# Shaping a minibinder for tick nucleoredoxin-like protein 2

How does a small helical protein cover an oily surface while accommodating the charges around it? This site on nucleoredoxin-like protein 2, from Ixodidae, mixes prolines, methionine, phenylalanine and valine with arginines and an aspartate. All structures and outcomes here are computed, and none is measured.

Target sequence: MALTVTSGIPTQAIECIVHMAELFKGKVLLKKDGTTIPADLALKGKKIICIYFAAAWCPPCRMFTPVLADAYTEAREGNQPIEVVFVSSDRSSTDMMNYMKSHHGEWLCLPYGDSLQVLLKDRFKVAGIPSLVVCKADATVISANGRPDIQSKGPQAFRDWLSAL

Starting binder, 89 residues: VRILRFLLKLDDDELDDFFEDWIDYFKDQARRYGLERPLEYFDEWNEWFFNEFWEEAKESGDYDDYEEAYRSYRRRYRRVRERLERYLR

Computed backbone of the complex, before any changes:
Amino acid sequence: MALTVTSGIPTQAIECIVHMAELFKGKVLLKKDGTTIPADLALKGKKIICIYFAAAWCPPCRMFTPVLADAYTEAREGNQPIEVVFVSSDRSSTDMMNYMKSHHGEWLCLPYGDSLQVLLKDRFKVAGIPSLVVCKADATVISANGRPDIQSKGPQAFRDWLSAL
Amino acid sequence: VRILRFLLKLDDDELDDFFEDWIDYFKDQARRYGLERPLEYFDEWNEWFFNEFWEEAKESGDYDDYEEAYRSYRRRYRRVRERLERYLR
């Protein structure tokens, strides 16, 4: 009998243990003002965590980032349990920081050069920038790309994702 | 909206740089991800931008020469689009 089911211990249950907090374990995240916060503290209590892949040299990113920033700011002012973590493809830390100062919301950023950048791109199968991966706290992907939802609905996109939990 | 204050306030050199960045962007994305419909993607972004922001900017009264900024942006958009077509051949 050719059974595809592993007796006793399902493989999927083991793989579902990874939370966003585990992906970022031991990491610090950068704030727009250049200060840092431990990732586990920054992500604690957040129900929707979006990973934003972008860069300053990317024209559609420069068009989209301010729209995301306006939607994020409204959602956060409404005390909604959401967060955005920017993962930069900029060519220097200076370019990344200048981009954050000029066009970003008050969200968080993976420090420049952190090896987690490549791992996150691979895990979420990022197919270009800008890309907004929408996750639950347990790293389950709700949307592989939430960019169009933000473009069409603005802050309502965050409310819709929260309602679907 | 932040994008209106940013993109609509670019001088001619900055706007030229922005549109040159589109050419470099498509070269990079094609290399990394095998970009499949670059002209449709380019058009979708710019039509989204025109539909969302230029009518608002016109009605806001915040811009000294909205009509010229609009024509300047669209002229550059069309020029870059032609270059992308040639590059993709």
């Amino acid at each position: 009998m050719a059974l595809t089911v592993t007796s006793g211990i399902p493989t999927q249950a083991i793989e579902c243990i990874v939370h966003m907090a585990e992906l970022f374990k031991g990491k610090v995240l950068l704030k727009k003002d250049g200060t840092t916060i431990p990732a586990d503290l920054a992500l604690k209590g957040k129900k929707i965590i979006c990973i934003y892949f972008a860069a300053a040299w990317c024209p559609p990113c420069r068009m989209f980032t301010p729209v995301l920033a306006d939607a994020y700011t409204e959602a956060r002012e409404g005390n909604q349990p959401i967060e955005v973590v920017f993962v930069s493809s900029d060519r220097s830390s200076t370019d990344m920081m200048n981009y954050m100062k000029s066009h970003h919301g008050e969200w968080l950023c993976l420090p420049y050069g952190d090896s987690l950048q490549v791992l996150l791109k691979d895990r979420f199968k990022v197919a270009g920038i800008p890309s907004l991966v929408v996750c639950k706290a347990d790293a389950t992907v709700i949307s592989a790309n939430g960019r169009p939802d933000i473009q069409s609905k603005g802050p309502q996109a965050f409310r819709d994702w929260l309602s679907a939990l | 909206v932040r994008i209106l204050r940013f993109l609509l306030k670019l001088d001619d050199d900055e706007l030229d740089d922005f549109f040159e960045d589109w050419i470099d962007y498509f070269k990079d994305q094609a290399r990394r991800y095998g970009l499949e419909r670059p002209l449709e993607y380019f058009d979708e972004w710019n039509e989204w931008f025109f539909n969302e922001f230029w009518e608002e900017a016109k009605e806001s009264g915040d811009y000294d020469d909205y009509e010229e900024a609009y024509r300047s942006y669209r002229r550059r958009y069309r020029r870059v689009r032609e270059r992308l077509e040639r590059y993709l051949r």

Mutations are always in the binder. Each variant is built on and compared with the current lead, initially the starting design.

## R2A+Y41L+W45E

Q: Is R2A+Y41L+W45E predicted to give a better binder?

A: No, a far worse one. In the lead, binder Trp45 lies against target Pro60, Met63, Phe64, Pro130, Arg147 and Gln151, while Arg2 and Tyr41 only graze the surface. The variant has no reliable placement, so no single mutation can be blamed.

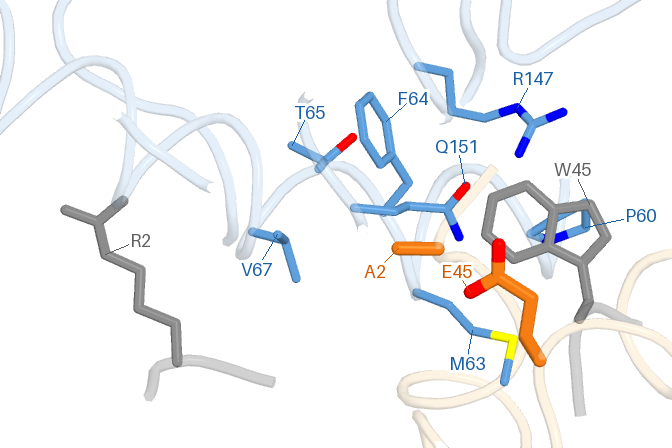
W45E and R2A, overlaid on the earlier pose near target Pro60, Phe64 and Arg147, with old side chains gray, new ones orange and target residues blue. These views use one predicted model apiece and draw its polar contacts as dashes; some don't hold up in repeat predictions, and the text doesn't count them.

## I3V+D21N+Y33F

Q: Does I3V+D21N+Y33F leave predicted binding unchanged?

A: Yes, roughly. Binder Val3 trades target Met63 for Val67 and Asp70, and Phe33 keeps the tyrosine's contacts. Neutral Asn21 loses the salt bridge to target Arg62, suggesting that this bridge is dispensable or offset here.

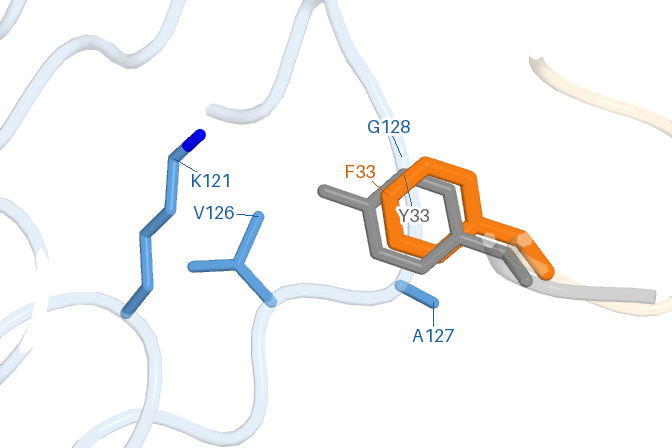
Y33F beside target Ala127 and Gly128.

## F26I+P38A+G61P

Q: Would I regret ordering F26I+P38A+G61P, going by predicted binding?

A: No, it improves, and this variant becomes the current lead. None of these positions steadily touches the target, before or after. Elsewhere, binder Arg32 gains a hydrogen bond to the target's Ala127 backbone, while Gln29 loses one to Ile129. The contacts do not explain the gain, though alanine in a helix and proline in a loop might steady the fold.

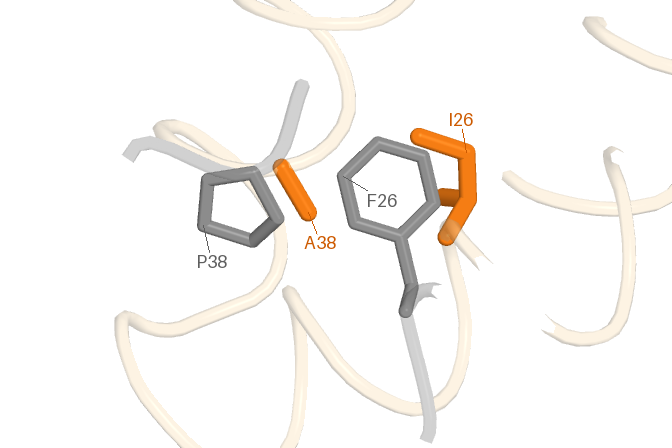
F26I and P38A, with no target residue near enough to draw.

## Y25F+R32Y+W45Y

Q: Would Y25F+R32Y+W45Y be expected to lose grip on the target?

A: Yes, badly. Binder Phe25 lacks the hydroxyl that probably bonded to the target's Ile129 backbone, and Tyr32 loses the bond to Ala127. Tyr45, smaller than tryptophan, keeps only target Pro60 and Arg147. Any of these losses could contribute.

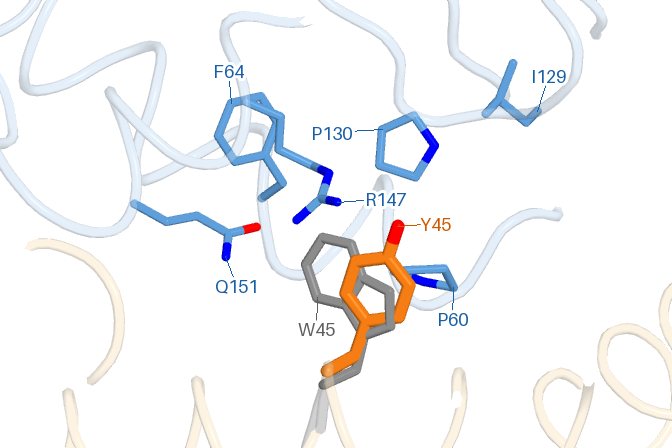
W45Y among target Pro60, Phe64, Pro130, Arg147 and Gln151.

## R2A+W48M+R89Q

Q: After R2A+W48M+R89Q, is the binder predicted to bind more or less avidly?

A: Much less avidly, it seems. Binder Ala2 cannot form the salt bridge that Arg2 makes with target Asp70. Met48 keeps target Gln151 but gives up Met63, Phe64 and Val67, an oily patch that plausibly suits a broad ring. Position 89 makes no steady contact either way.

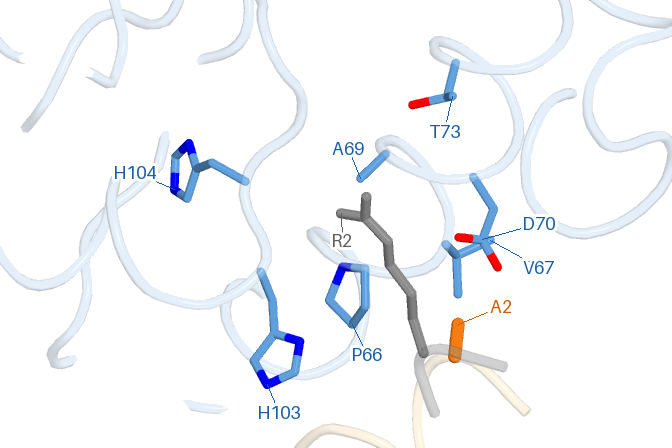
R2A near target Pro66, Ala69 and Asp70.

## F18I+R32Y+F49M

Q: Would ordering F18I+R32Y+F49M give me a better predicted binder?

A: No, a much worse one. Binder Phe18 rests on target Pro59, Arg62 and Met63, whereas the shorter, branched isoleucine only brushes the first two. Tyr32 again loses the backbone bond, while Met49 still reaches target Met63. Greasiness alone may be insufficient at position 18.

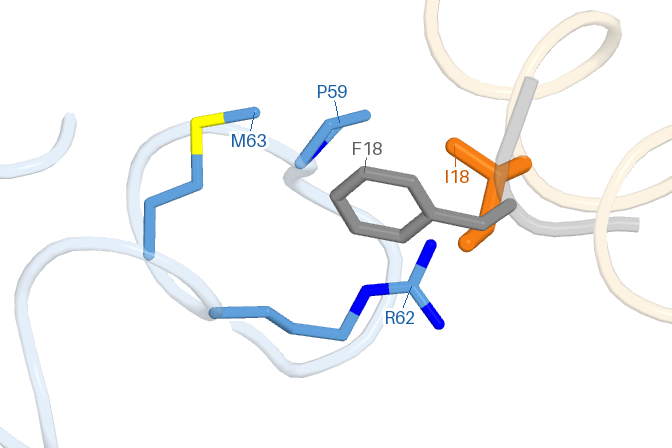
F18I facing target Pro59, Arg62 and Met63.

## R2F+F18K

Q: Does modelled binding stay the same with R2F+F18K?

A: No, it falls steeply, and no dependable pose emerges. In the lead's arrangement, binder Phe2 would leave target Asp70 without its partner, and Lys18 would bring positive charge beside target Arg62. Both are plausible liabilities.

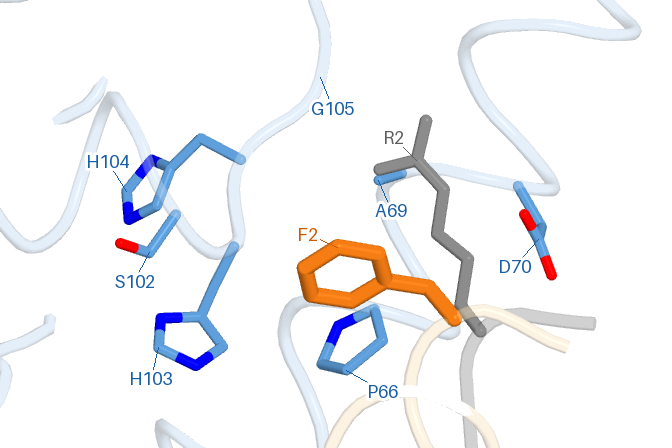
R2F, overlaid on the earlier pose near target Pro66, Ala69 and Asp70.

## N46F+W48L+Y73W

Q: Is N46F+W48L+Y73W an order I would regret, on predicted binding?

A: Probably, as binding gets far worse. Binder Leu48 loses the tryptophan's hold on target Met63, Phe64 and Val67 and only skims Gln151. The new rings at 46 and 73 find no steady partner, so their bulk apparently cannot compensate.

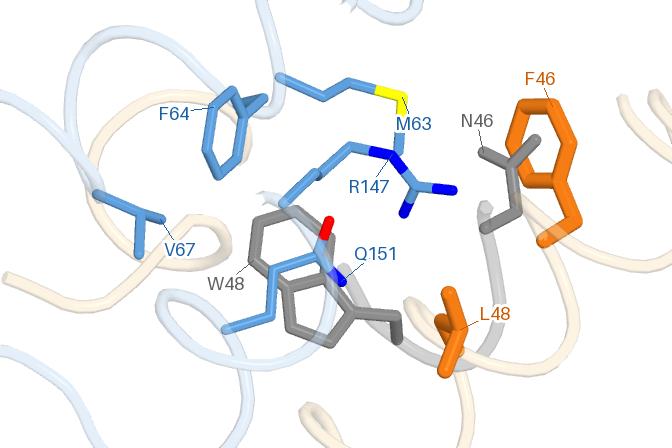
W48L and N46F near target Met63, Phe64, Val67 and Gln151.

## R2Y+D21W+W45D

Q: If R2Y+D21W+W45D were made, would its modelled grip loosen?

A: Yes, greatly. Binder Tyr2 and Trp21 still touch target Asp70 and Arg62, respectively, but both salt bridges disappear. Asp45 exchanges broad packing for a salt bridge to target Arg147. Binder Phe6 and Phe18 also lose contact with Arg62, so the damage is widespread.

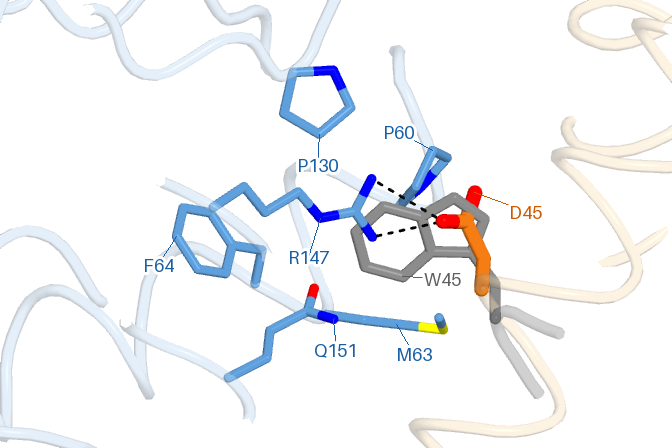
W45D among target Pro60, Phe64, Pro130 and Arg147.

## F6E+F18Q

Q: Does F6E+F18Q raise or lower predicted avidity?

A: It lowers it sharply. Binder Glu6 loses the phenylalanine's contacts with target Arg62 and His103, forming no salt bridge despite its charge. Gln18 merely grazes Arg62. This stretch seems to favor flat, nonpolar faces over flexible polar groups.

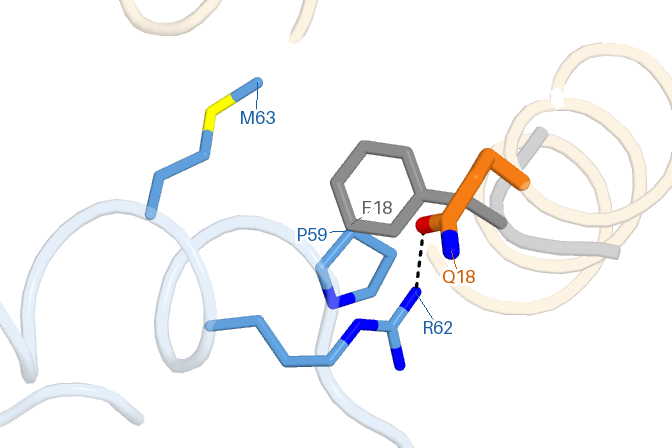
F18Q beside target Pro59, Arg62 and Met63.

## R2Q+F18R+N46P

Q: Should I expect a better binder from R2Q+F18R+N46P?

A: No, a far worse one is predicted. The binder adopts a different pose, with none of the new residues in steady contact. Lost charge pairing at position 2, repulsion between binder Arg18 and target Arg62, or a proline disturbing the third helix could each be responsible.

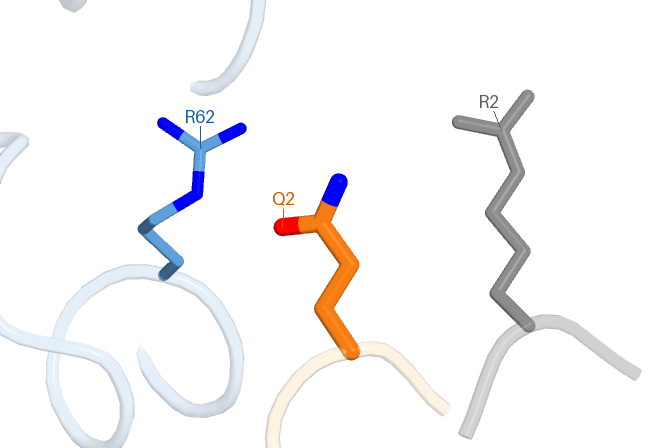
R2Q, with the old binder overlaid on the new pose and target Arg62 drawn.

## F18L+Y25L

Q: Is binding computed to be unchanged by F18L+Y25L?

A: No, it goes down. Binder Leu18 retains only target Pro59. Leu25 retains only Pro60, losing Cys58, Pro59 and the hydrogen bond to Ile129. Aromatic rings stack well against prolines, which may be why two leucines are an incomplete substitute.

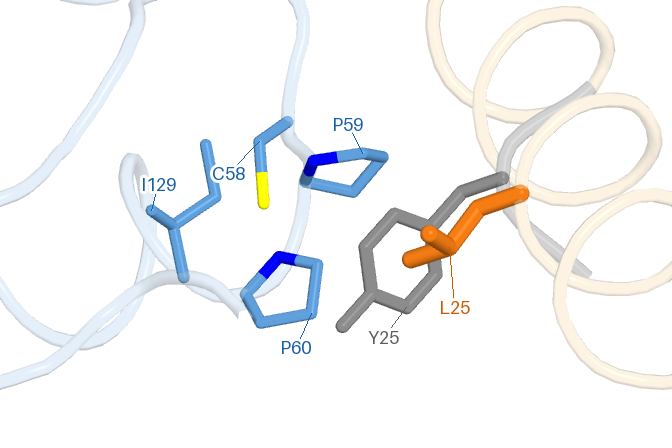
Y25L near target Cys58, Pro59, Pro60 and Ile129.

## R2K+W45D

Q: Would the predicted binding of R2K+W45D make me regret ordering it?

A: Not really, as it is about unchanged, and the current lead stays. Binder Lys2 preserves the salt bridge to target Asp70. Asp45 again gives up packing but pairs with target Arg147, which may compensate. Trp45 is therefore replaceable here, hinting that R2Y+D21W+W45D suffers from its other mutations or their combination.

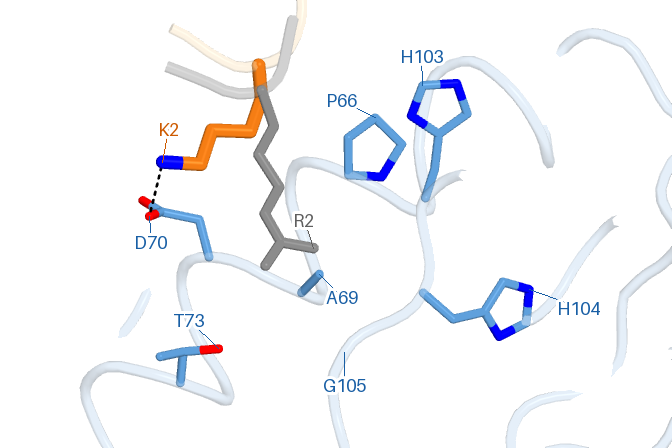
R2K beside target Pro66, Ala69 and Asp70.

## R2A+F6P+Y73P

Q: Is R2A+F6P+Y73P predicted to weaken the binder's grip?

A: Yes, severely. The pose shifts, binder Ala2 loses target Asp70, and Pro6 only brushes target His103. Position 73 loses a faint touch on target Met63. Both prolines fall within binder helices, so distortion may compound the lost contacts.

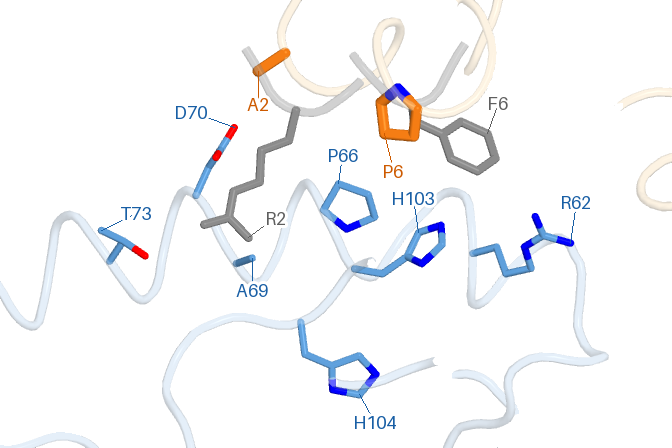
R2A and F6P near target Arg62, Asp70 and His103.

## W45Y+N46M+F49T

Q: With W45Y+N46M+F49T, is modelled binding more or less avid?

A: Far less avid. Binder Tyr45 hydrogen-bonds to target Arg147 and reaches Met63, but loses Phe64, Pro130 and Gln151. Thr49 still touches Met63 with a smaller side chain, and Met46 has no steady contact. Tyrosine at 45 may offer neither tryptophan's coverage nor aspartate's charge, though it is never tested alone.

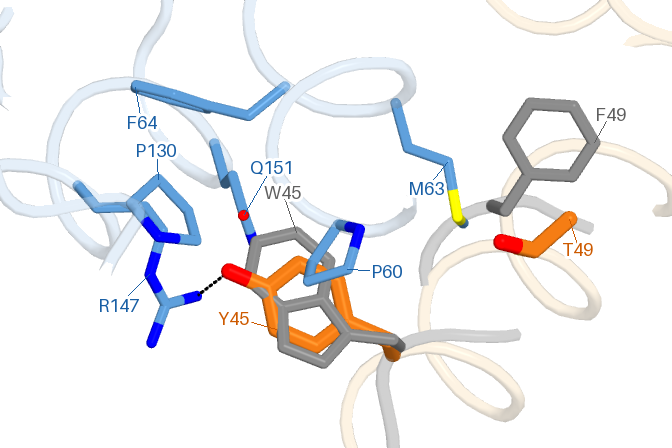
W45Y and F49T near target Met63, Phe64 and Arg147.

## E52Y+E55R

Q: Would ordering E52Y+E55R give me a binder predicted to beat the current lead?

A: Yes, and it becomes the new lead. Binder Glu52 scarcely reaches target Gln151, whereas Tyr52 settles on Val67, plausibly extending the nonpolar interface. Arg55, like the glutamate before it, has no steady contact. Binder Arg2 gains hydrogen bonds with target Ala69 and Asp70, while Arg32 loses its bond to Ala127. Neither mutation is isolated, so they share the credit.

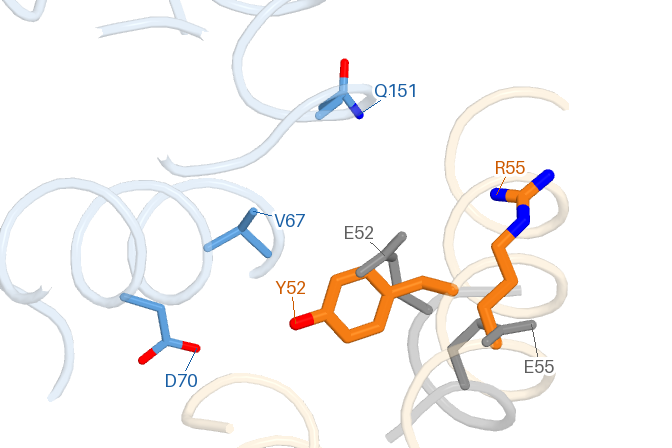
E52Y and E55R near target Val67, Asp70 and Gln151.

## What this target wants

The best design carries F26I+P38A+G61P and E52Y+E55R. It is predicted to bind far better than the start, with a confidently modelled interface.

Final binder: VRILRFLLKLDDDELDDFFEDWIDYIKDQARRYGLERALEYFDEWNEWFFNYFWREAKESPDYDDYEEAYRSYRRRYRRVRERLERYLR

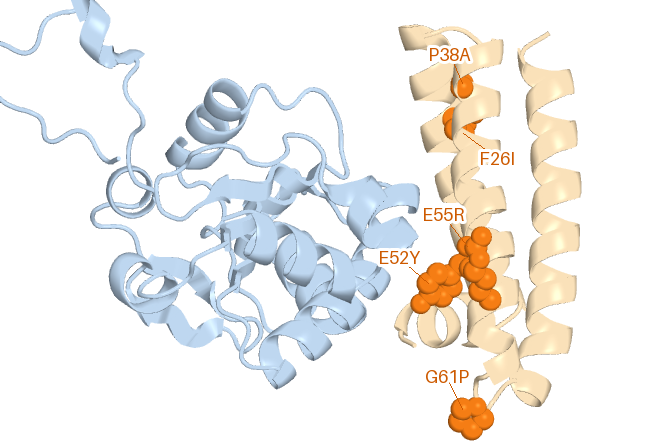
The final complex, with the target pale blue, the binder pale orange and side chains that differ from the start as orange spheres.

The predictions favor an aromatic cover for the target's oily surface. Binder Phe18, Trp22 and Tyr25 gather around target Pro59 and Pro60. Trp48 and Tyr52 meet target Val67, Phe49 meets Met63, and Phe6 meets His103. Every variant replacing Phe6, Phe18, Tyr25 or Trp48 fares worse, although always with other mutations present.

They also favor a positive side chain at binder position 2, arginine or lysine, opposite target Asp70. Position 45 accepts either tryptophan's broad packing or, alongside Lys2, an aspartate paired with target Arg147. The salt bridge from binder Asp21 appears more negotiable.

The predictions argue against smaller or polar replacements for the rings at 6, 18, 25 and 48, a neutral residue at 2, tyrosine at 45, and new prolines within helices. They also suggest that positions away from the interface are worth exploring.